# Fitting a minibinder to a patch of rings and charges

How can a small helical protein cover exposed aromatic rings while accommodating the charged side chains beside them? Rings favor nonpolar company, whereas charges are costly to take out of water without a partner. This is the problem posed by a site on the target, an IrrE N-terminal-like domain-containing protein from Nocardiaceae.

Target sequence: MAKSSKWHPWRYIRDHHPHLRVHFVDPAEGSAGHVTRRGIEIDKTCNQAERRSTLTHELTHYERGPVPDHPYFGPREERVVERLTARQLIELDHLVDALLWTRGRVNDDTAEELWVDLEVLETRIQHLTPRERDYVEREITRRQP

Starting binder, 63 residues: MASAEEIRAESGSAAEAIERLHAEIAEVDEVLARALARRREKGVSPEELLELERDAYEIVRSR

The two are predicted to dock like this:
């Protein structure tokens, strides 16, 4: 039996945070999503891939909780959340498959295969651990025609 | 001012590096030092705390 490995933030919220509401709202200045007291807000103009990515990002903020009220923390926390979100959105074997399809290219076509934007893909690759990088390189070499 | 990397290399442990970096930050920006201390109290890992202190130190150093 084939197992789905695709990340489903909607299913995850239903199962682990059943009282967390997700609202689709008019675009907010400078952001596609927010965590608020009433739940998560997502820009209503986002397409399906953007909704999945944005919801995953805001869910990561929600689970990590607030940071101290000092300007140092906000930007830093955002970078951490971006890194964690990219890891959640792009499973390692899916990255290998996409790279094989695009013949090793890291571009918009690769990102489209993974249902993310290029920035998310670049973040995932930039933060591969040495062990993960070795795995990806070995799998590409082994499966390359 | 020594870099955060130099302070880490000179330190015998991550904990020593954290305390040295924090002390230097506190001398320049007590408000930031207190915010870092509040984050530490919430139980972040030693690895995350070191990253926080190193990054904050470099910001202060660059002023």
């Amino acid at each position: 039996m084939a197992k789905s490995s695709k990340w489903h933030p909607w299913r995850y919220i239903r199962d682990h945070h059943p009282h967390l509401r997700v609202h689709f709202v008019d675009p907010a200045e400078g952001s596609a999503g927010h965590v608020t007291r009433r739940g998560i807000e997502i820009d209503k103009t986002c397409n399906q891939a953007e909704r999945r990515s944005t919801l995953t990002h805001e869910l990561t903020h929600y689970e990590r909780g607030p940071v101290p009220d000092h300007p140092y923390f906000g930007p830093r926390e955002e970078r951490v959340v971006e890194r964690l979100t990219a890891r959640q959105l792009i499973e390692l074997d899916h990255l290998v498959d996409a790279l094989l399809w695009t013949r090793g290219r890291v571009n918009d076509d690769t990102a489209e295969e993974l249902w993310v934007d290029l920035e998310v893909l670049e973040t995932r690759i930039q933060h591969l651990t040495p062990r993960e990088r070795d795995y990806v390189e070995r799998e590409i070499t082994r499966r390359q025609p | 001012m020594a870099s955060a990397e130099e302070i880490r290399a000179e330190s015998g442990s991550a904990a020593e590096a954290i305390e040295r970096l924090h002390a230097e930050i506190a001398e320049v920006d007590e408000v930031l030092a207190r915010a870092l201390a509040r984050r530490r109290e919430k139980g972040v890992s030693p690895e995350e705390l070191l990253e926080l202190e190193r990054d904050a130190y470099e910001i202060v150093r660059s002023r």

All structures and binding outcomes here are computed, and none is measured. Each design changes the best design so far and is compared with it.

## Helices 3 and 4 at the edges of the site

Would the p.Val31Glu + p.Ala56Met design bind the target better or worse than the starting binder?

Prediction: Worse. Binder Val31, on helix 3, only grazes target His70, and binder Ala56, on helix 4, grazes target Tyr72. The altered binder cannot be placed reliably. Either the new charge or the longer side chain could be responsible, and neither is kept.

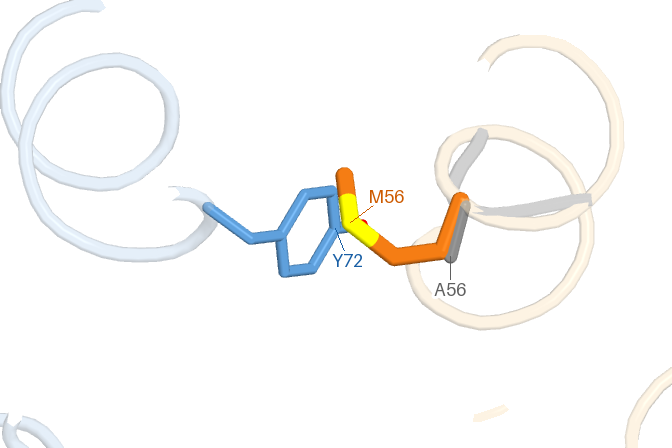
The p.Ala56Met change near target Tyr72, overlaid on the earlier pose, with the old side chain gray, the new one orange and the target blue. The close-ups each come from a single predicted structure, whose polar contacts are dashed; some don't hold up in repeat predictions, and the text doesn't count them.

Is the interaction likely to be reinforced by p.Ala4Leu + p.Ala35Trp?

Prediction: Yes, likely reinforced. Binder position 4, on helix 1, makes no lasting target contact with either residue. On helix 3, Ala35 rests against target Phe73, while Trp35 also reaches target Pro68. The binder shifts: its Asp55 gains a hydrogen bond to target Tyr72, its Asp55 and Ile59 meet target Phe73, and its Leu32 leaves target His70. The broad indole ring plausibly drives the gain, although it is not tested alone. Both changes carry forward.

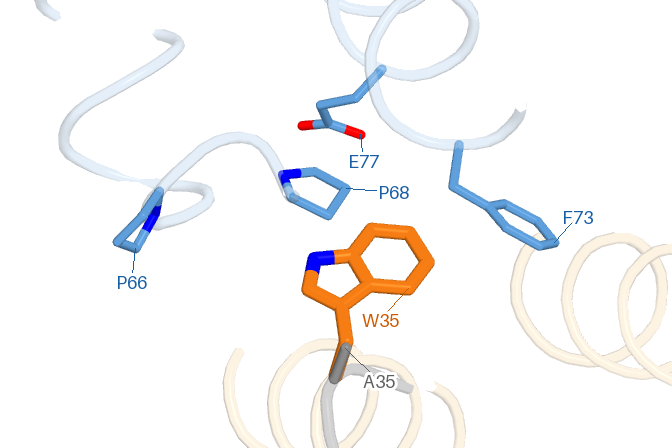
The p.Ala35Trp change beside target Pro68 and Phe73, with the old binder overlaid on the new pose.

Does the p.Lys42Arg design bind less well than the best design so far?

Prediction: No, about as well. Binder Lys42, on helix 3, brushes target Glu63, Arg64 and Gly65. Arginine donates a hydrogen bond to the backbone of that glutamate and lies against target Arg64. These contacts may merely replace interactions with water. Lys42 stays.

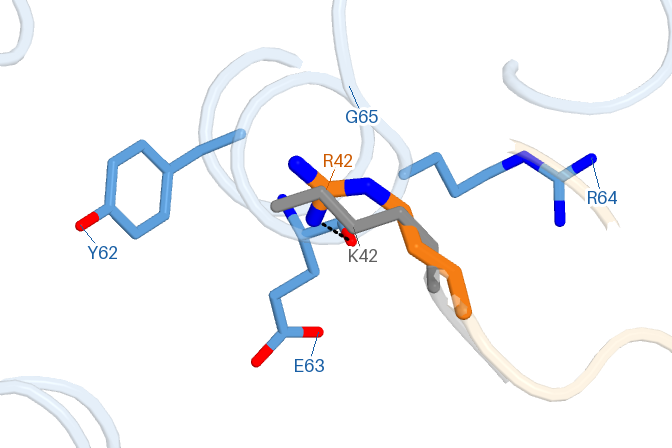
The p.Lys42Arg change beside target Glu63, Arg64 and Gly65.

## Around target Phe73 and the neighboring charges

Is binding diminished in the p.Trp35Tyr + p.Glu48Ser design?

Prediction: Yes, greatly diminished. Binder Trp35 covers target Pro68 and Phe73. Binder Glu48, on helix 4, forms a salt bridge with target Arg64, though it also lies near the negative target Glu77. The new design has no dependable placement. A smaller ring, a missing charge or both could explain this, and the pair is dropped.

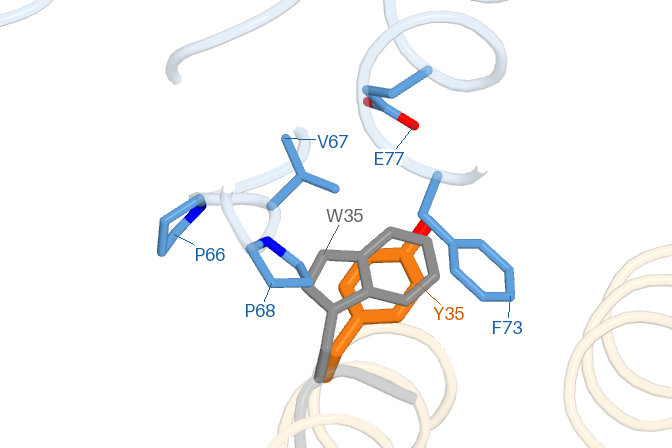
The p.Trp35Tyr change near target Pro68, Phe73 and Glu77.

How does p.Arg39Glu + p.Asp55Leu rate for binding?

Prediction: Very harmful, most likely. Binder Arg39, on helix 3, pairs with target Glu77 and, despite their like charges, lies against target Arg64 and hydrogen-bonds to its backbone. Binder Asp55, on helix 4, pairs with target Arg76 and contacts target Tyr72 and Phe73. No convincing complex emerges after the changes, which might set an acid against target Glu77 and deprive target Arg76 of a partner. Neither is kept.

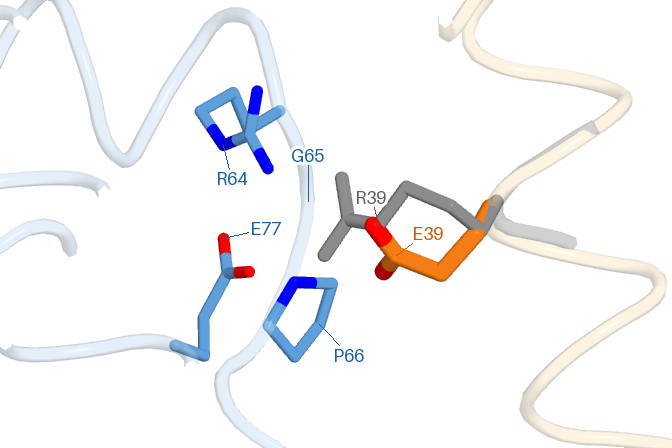
The p.Arg39Glu change near target Arg64 and Glu77, overlaid on the earlier pose.

Would p.Leu32Ile + p.Ala56Val bind better or worse than the best design so far?

Prediction: Far worse. Binder Leu32 and Ala56 meet target Phe73 from helices 3 and 4, and their replacements leave the binding geometry uncertain. Isoleucine and valine both branch next to the backbone, which could crowd the ring or suit the helices less well. The originals stay.

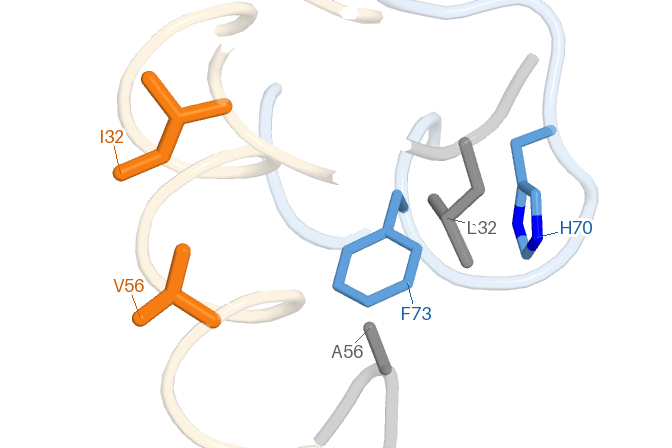
The p.Leu32Ile + p.Ala56Val changes near target His70 and Phe73, overlaid on the earlier pose.

Is the interaction likely to be reinforced by p.Arg39Leu?

Prediction: No, likely severely undermined. Leucine cannot reproduce the bonds from binder Arg39 to target Glu77 and the backbone of target Arg64, and the design finds no reliable position. Those bonds may matter in this particular binder, or leucine's shape may fit poorly. The change is dropped.

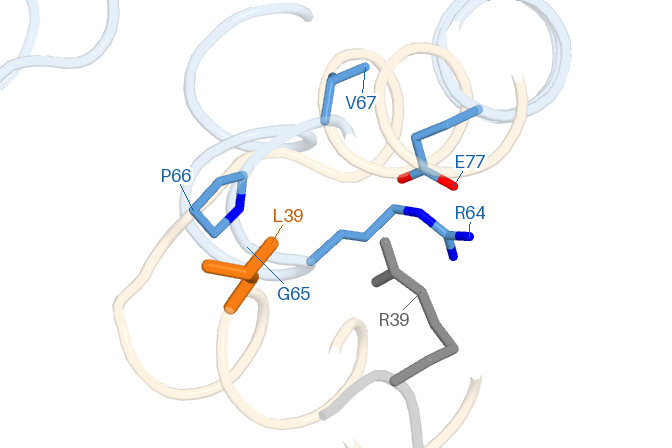
The p.Arg39Leu change near target Arg64, Pro66 and Glu77, overlaid on the earlier pose.

Does p.Arg39Ala + p.Asp55Pro bind less well than the best design so far?

Prediction: Yes, far less well. The changes remove the binder's charged partners for target Glu77 and Arg76 at these positions, and no trustworthy arrangement results. Proline also lacks the backbone amide hydrogen a helix uses, so it may distort helix 4. These effects cannot be separated, and both changes are discarded.

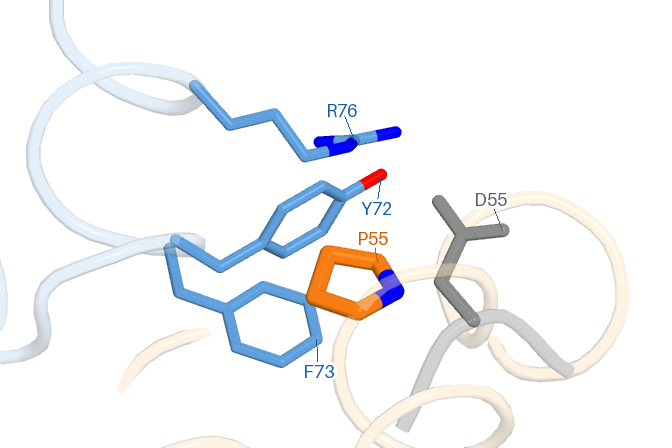
The p.Asp55Pro change near target Tyr72, Phe73 and Arg76, overlaid on the earlier pose.

## Helix 4 along the target helix

Is binding diminished in the p.Leu52Tyr design?

Prediction: Yes, sharply. Binder Leu52 nestles against target Phe73 and Arg76, whereas the tyrosine design cannot be positioned with confidence. A longer, rigid ring with a polar tip probably does not fit the space that leucine fills. Leu52 stays.

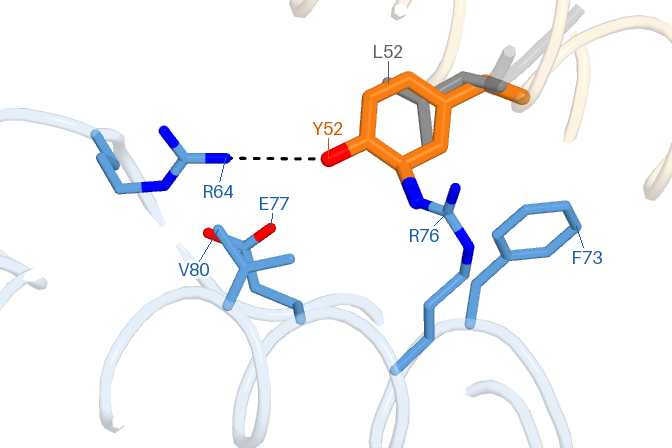
The p.Leu52Tyr change among target Phe73, Arg76, Glu77 and Val80.

How does p.Glu51Pro + p.Leu52Ile rate for binding?

Prediction: Very harmful, most likely. Binder Glu51 forms a salt bridge with target Arg76, which binder Leu52 also touches. The new contacts are uncertain. Proline removes the charge and may bend the helix, while isoleucine moves the branch point of a packing side chain. Neither is adopted.

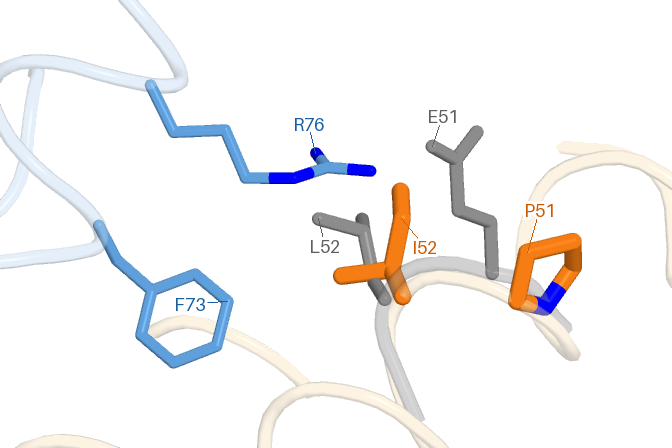
The p.Glu51Pro + p.Leu52Ile changes beside target Phe73 and Arg76.

Would p.Glu48Trp + p.Glu51Asp bind better or worse than the best design so far?

Prediction: Far worse. Binder Glu48 and Glu51 pair with target Arg64 and Arg76, respectively. Tryptophan offers bulk without charge, and aspartate keeps the charge but shortens its reach. Weaker charge pairing may be why no clear binding mode appears. Both glutamates stay.

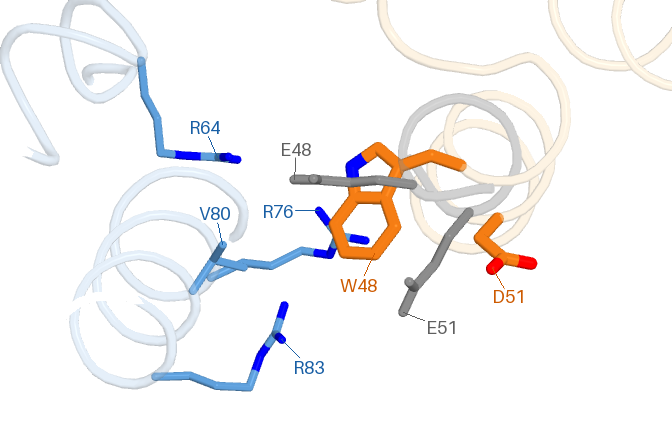
The p.Glu48Trp + p.Glu51Asp changes near target Arg64, Arg76, Val80 and Arg83.

Is the interaction likely to be reinforced by p.Asp55Ser?

Prediction: No, likely greatly undermined. Binder Asp55 hydrogen-bonds to target Tyr72, rests on that ring and target Phe73, and pairs with target Arg76. The serine design has no reliable placement. Serine can hydrogen-bond but is shorter and neutral, so this isolated change suggests a need for aspartate's charge or reach. Asp55 stays.

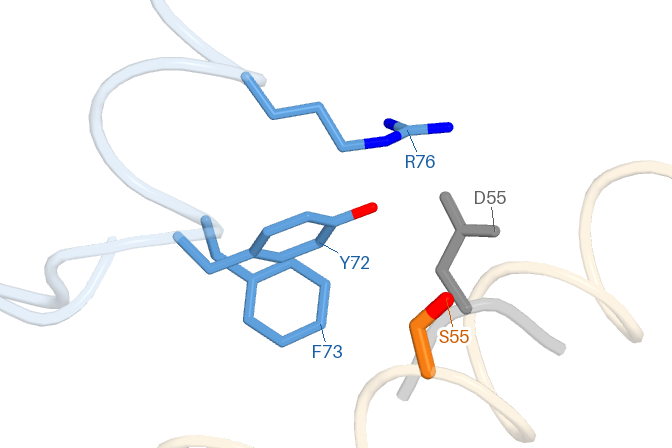
The p.Asp55Ser change beside target Tyr72, Phe73 and Arg76.

Does p.Ile59Tyr bind less well than the best design so far?

Prediction: No, it binds better. Binder Ile59 touches target Tyr72 and Phe73, and tyrosine extends that contact to target His70. Binder Glu51 loses its salt bridge with target Arg76, and binder Asp55 loses its hydrogen bond and packing with target Tyr72. Wider contact among the rings apparently outweighs these losses. Tyr59 carries forward.

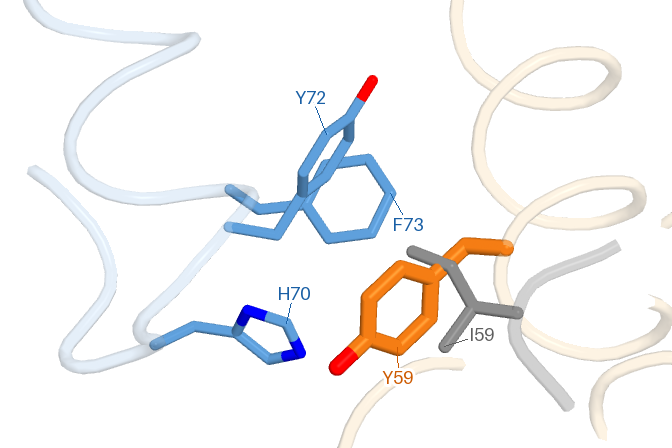
The p.Ile59Tyr change beside target His70, Tyr72 and Phe73.

## Around target Arg64

Is binding diminished in the p.Lys42Asp + p.Glu48Arg design?

Prediction: Yes, greatly diminished. Binder Lys42 lies against target Arg64, with which binder Glu48 forms a salt bridge. Reversing both charges leaves no credible complex. Binder Arg48 may repel the target arginine, and the short Asp42 may be unable to compensate. The pair is dropped.

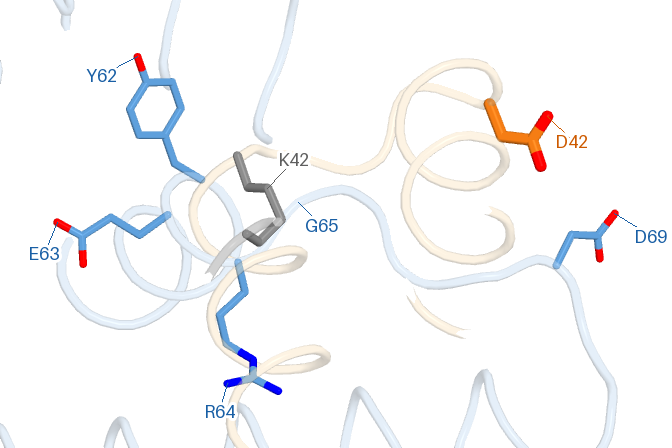
The p.Lys42Asp change near target Glu63, Arg64 and Gly65, overlaid on the earlier pose.

How does p.Lys42Arg rate now that the binder carries Tyr59?

Prediction: Neutral, most likely. Lysine and arginine both lean on target Arg64, suggesting that either long, positive side chain serves here. Lys42 again stays.

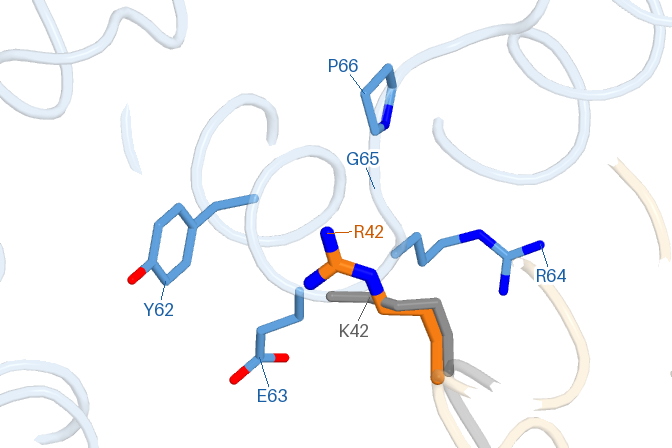
The p.Lys42Arg change near target Glu63, Arg64 and Pro66.

Would p.Arg39Ile + p.Val44Ile bind better or worse than the best design so far?

Prediction: Better. Binder Ile39 only skims target Arg64 and Glu77, giving up arginine's hydrogen bond and salt bridge but removing a positive charge near Arg64. In the binder's loop, position 44 grazes target Arg64 before and after. Relief of repulsion cannot be the whole explanation, since leucine at 39 removes the same charge and fares badly. Isoleucine's shape, Ile44 or the presence of Tyr59 may matter, and the contacts do not say which. Both changes carry forward.

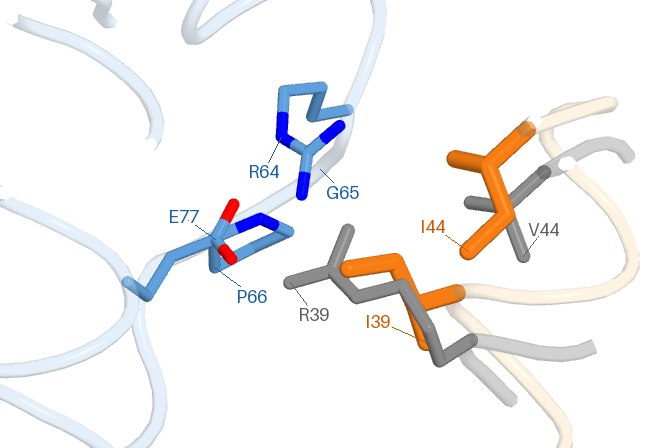
The p.Arg39Ile + p.Val44Ile changes near target Arg64, Pro66 and Glu77.

## The target's rings and Arg76

Is the interaction likely to be reinforced by p.Trp35Phe + p.Glu51Asp?

Prediction: No, likely severely undermined. Binder Trp35 now spans target Pro68, Phe73 and Glu77, and phenylalanine loses the Phe73 contact. Binder Asp51 loses glutamate's faint touch on target Arg76. The binder also shifts, and its Lys42 no longer lies against target Arg64. Either change could be responsible, and neither is kept.

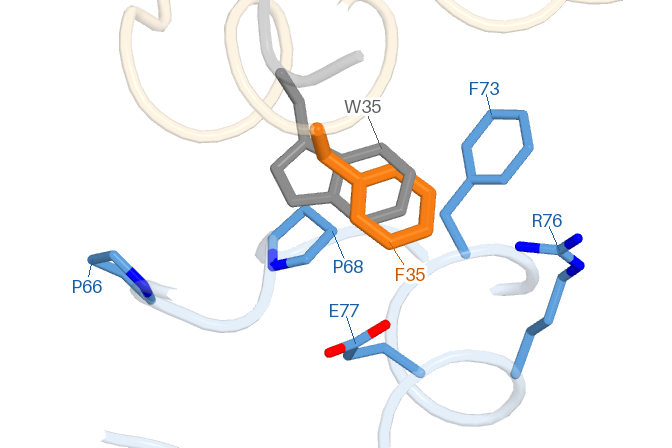
The p.Trp35Phe change near target Pro68, Phe73 and Glu77.

Does p.Ala56Arg + p.Tyr59Lys bind less well than the best design so far?

Prediction: Yes, far less well. Binder Ala56 sits against target Phe73, and binder Tyr59 covers target His70, Tyr72 and Phe73. With the replacements, the placement becomes uncertain. Long, charged side chains probably substitute poorly for a snug methyl group and a flat ring. Both changes are discarded.

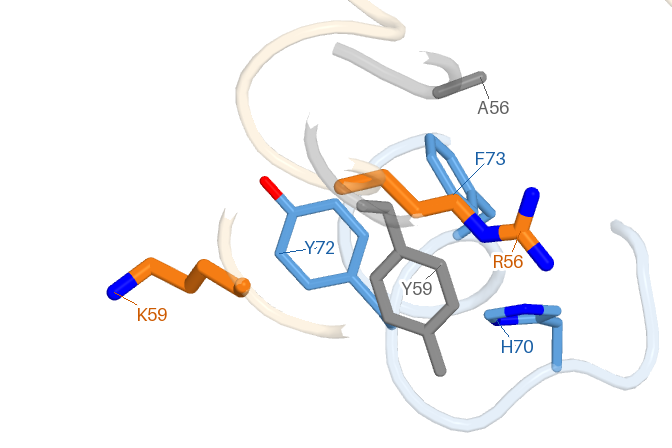
The p.Ala56Arg + p.Tyr59Lys changes near target His70, Tyr72 and Phe73, overlaid on the earlier pose.

Is binding diminished in the p.Glu51Ser design?

Prediction: Yes, greatly diminished. Binder Glu51 only brushes target Arg76, serine makes no lasting contact, and the binder shifts. So faint a contact does not explain so large a loss, though longer-range attraction or glutamate's greater preference for helices might. Glu51 stays.

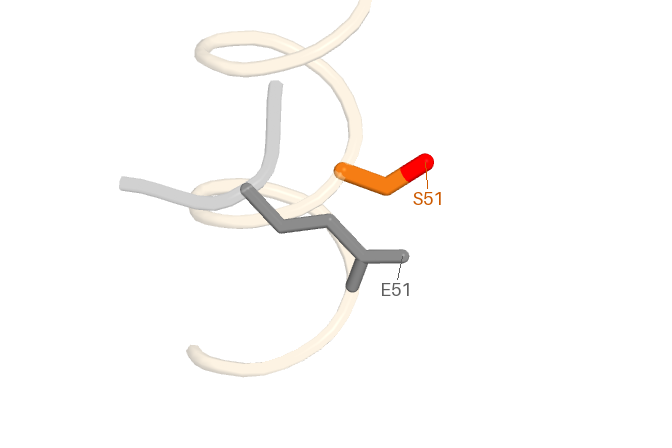
The p.Glu51Ser change, with the old binder overlaid on the new pose and no target residue near enough to draw.

## The whole interface

The best design overall carries p.Ala4Leu + p.Ala35Trp + p.Arg39Ile + p.Val44Ile + p.Ile59Tyr. It is predicted to bind far better than the starting binder, with a confidently modelled interface.

Final sequence: MASLEEIRAESGSAAEAIERLHAEIAEVDEVLARWLARIREKGISPEELLELERDAYEYVRSR

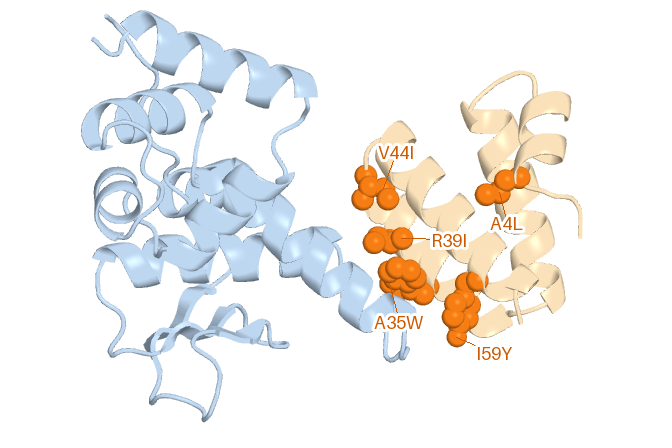
The final complex, with the target pale blue, the binder pale orange and side chains that differ from the start as orange spheres.

The predictions favor a binder that surrounds target Phe73 with closely fitted side chains: Leu32, Leu52 and the small Ala56, together with the large aromatics Trp35, reaching target Pro68, and Tyr59, reaching target His70 and Tyr72. They also favor acids facing the target's arginines, with binder Glu48 at Arg64, Asp55 at Arg76 and Glu51 nearby. Binder position 42 accepts lysine or arginine. Isoleucine at 39 is supported only alongside Ile44 and Tyr59.

The predictions most directly disfavor tyrosine at binder position 52, serine at 51 or 55, and leucine at 39 in the setting tried. Paired changes also warn, with less certainty about which is to blame, against smaller rings at 35, larger residues at 56, loss of the acid at 48, positive charges against the target's rings and proline in helix 4.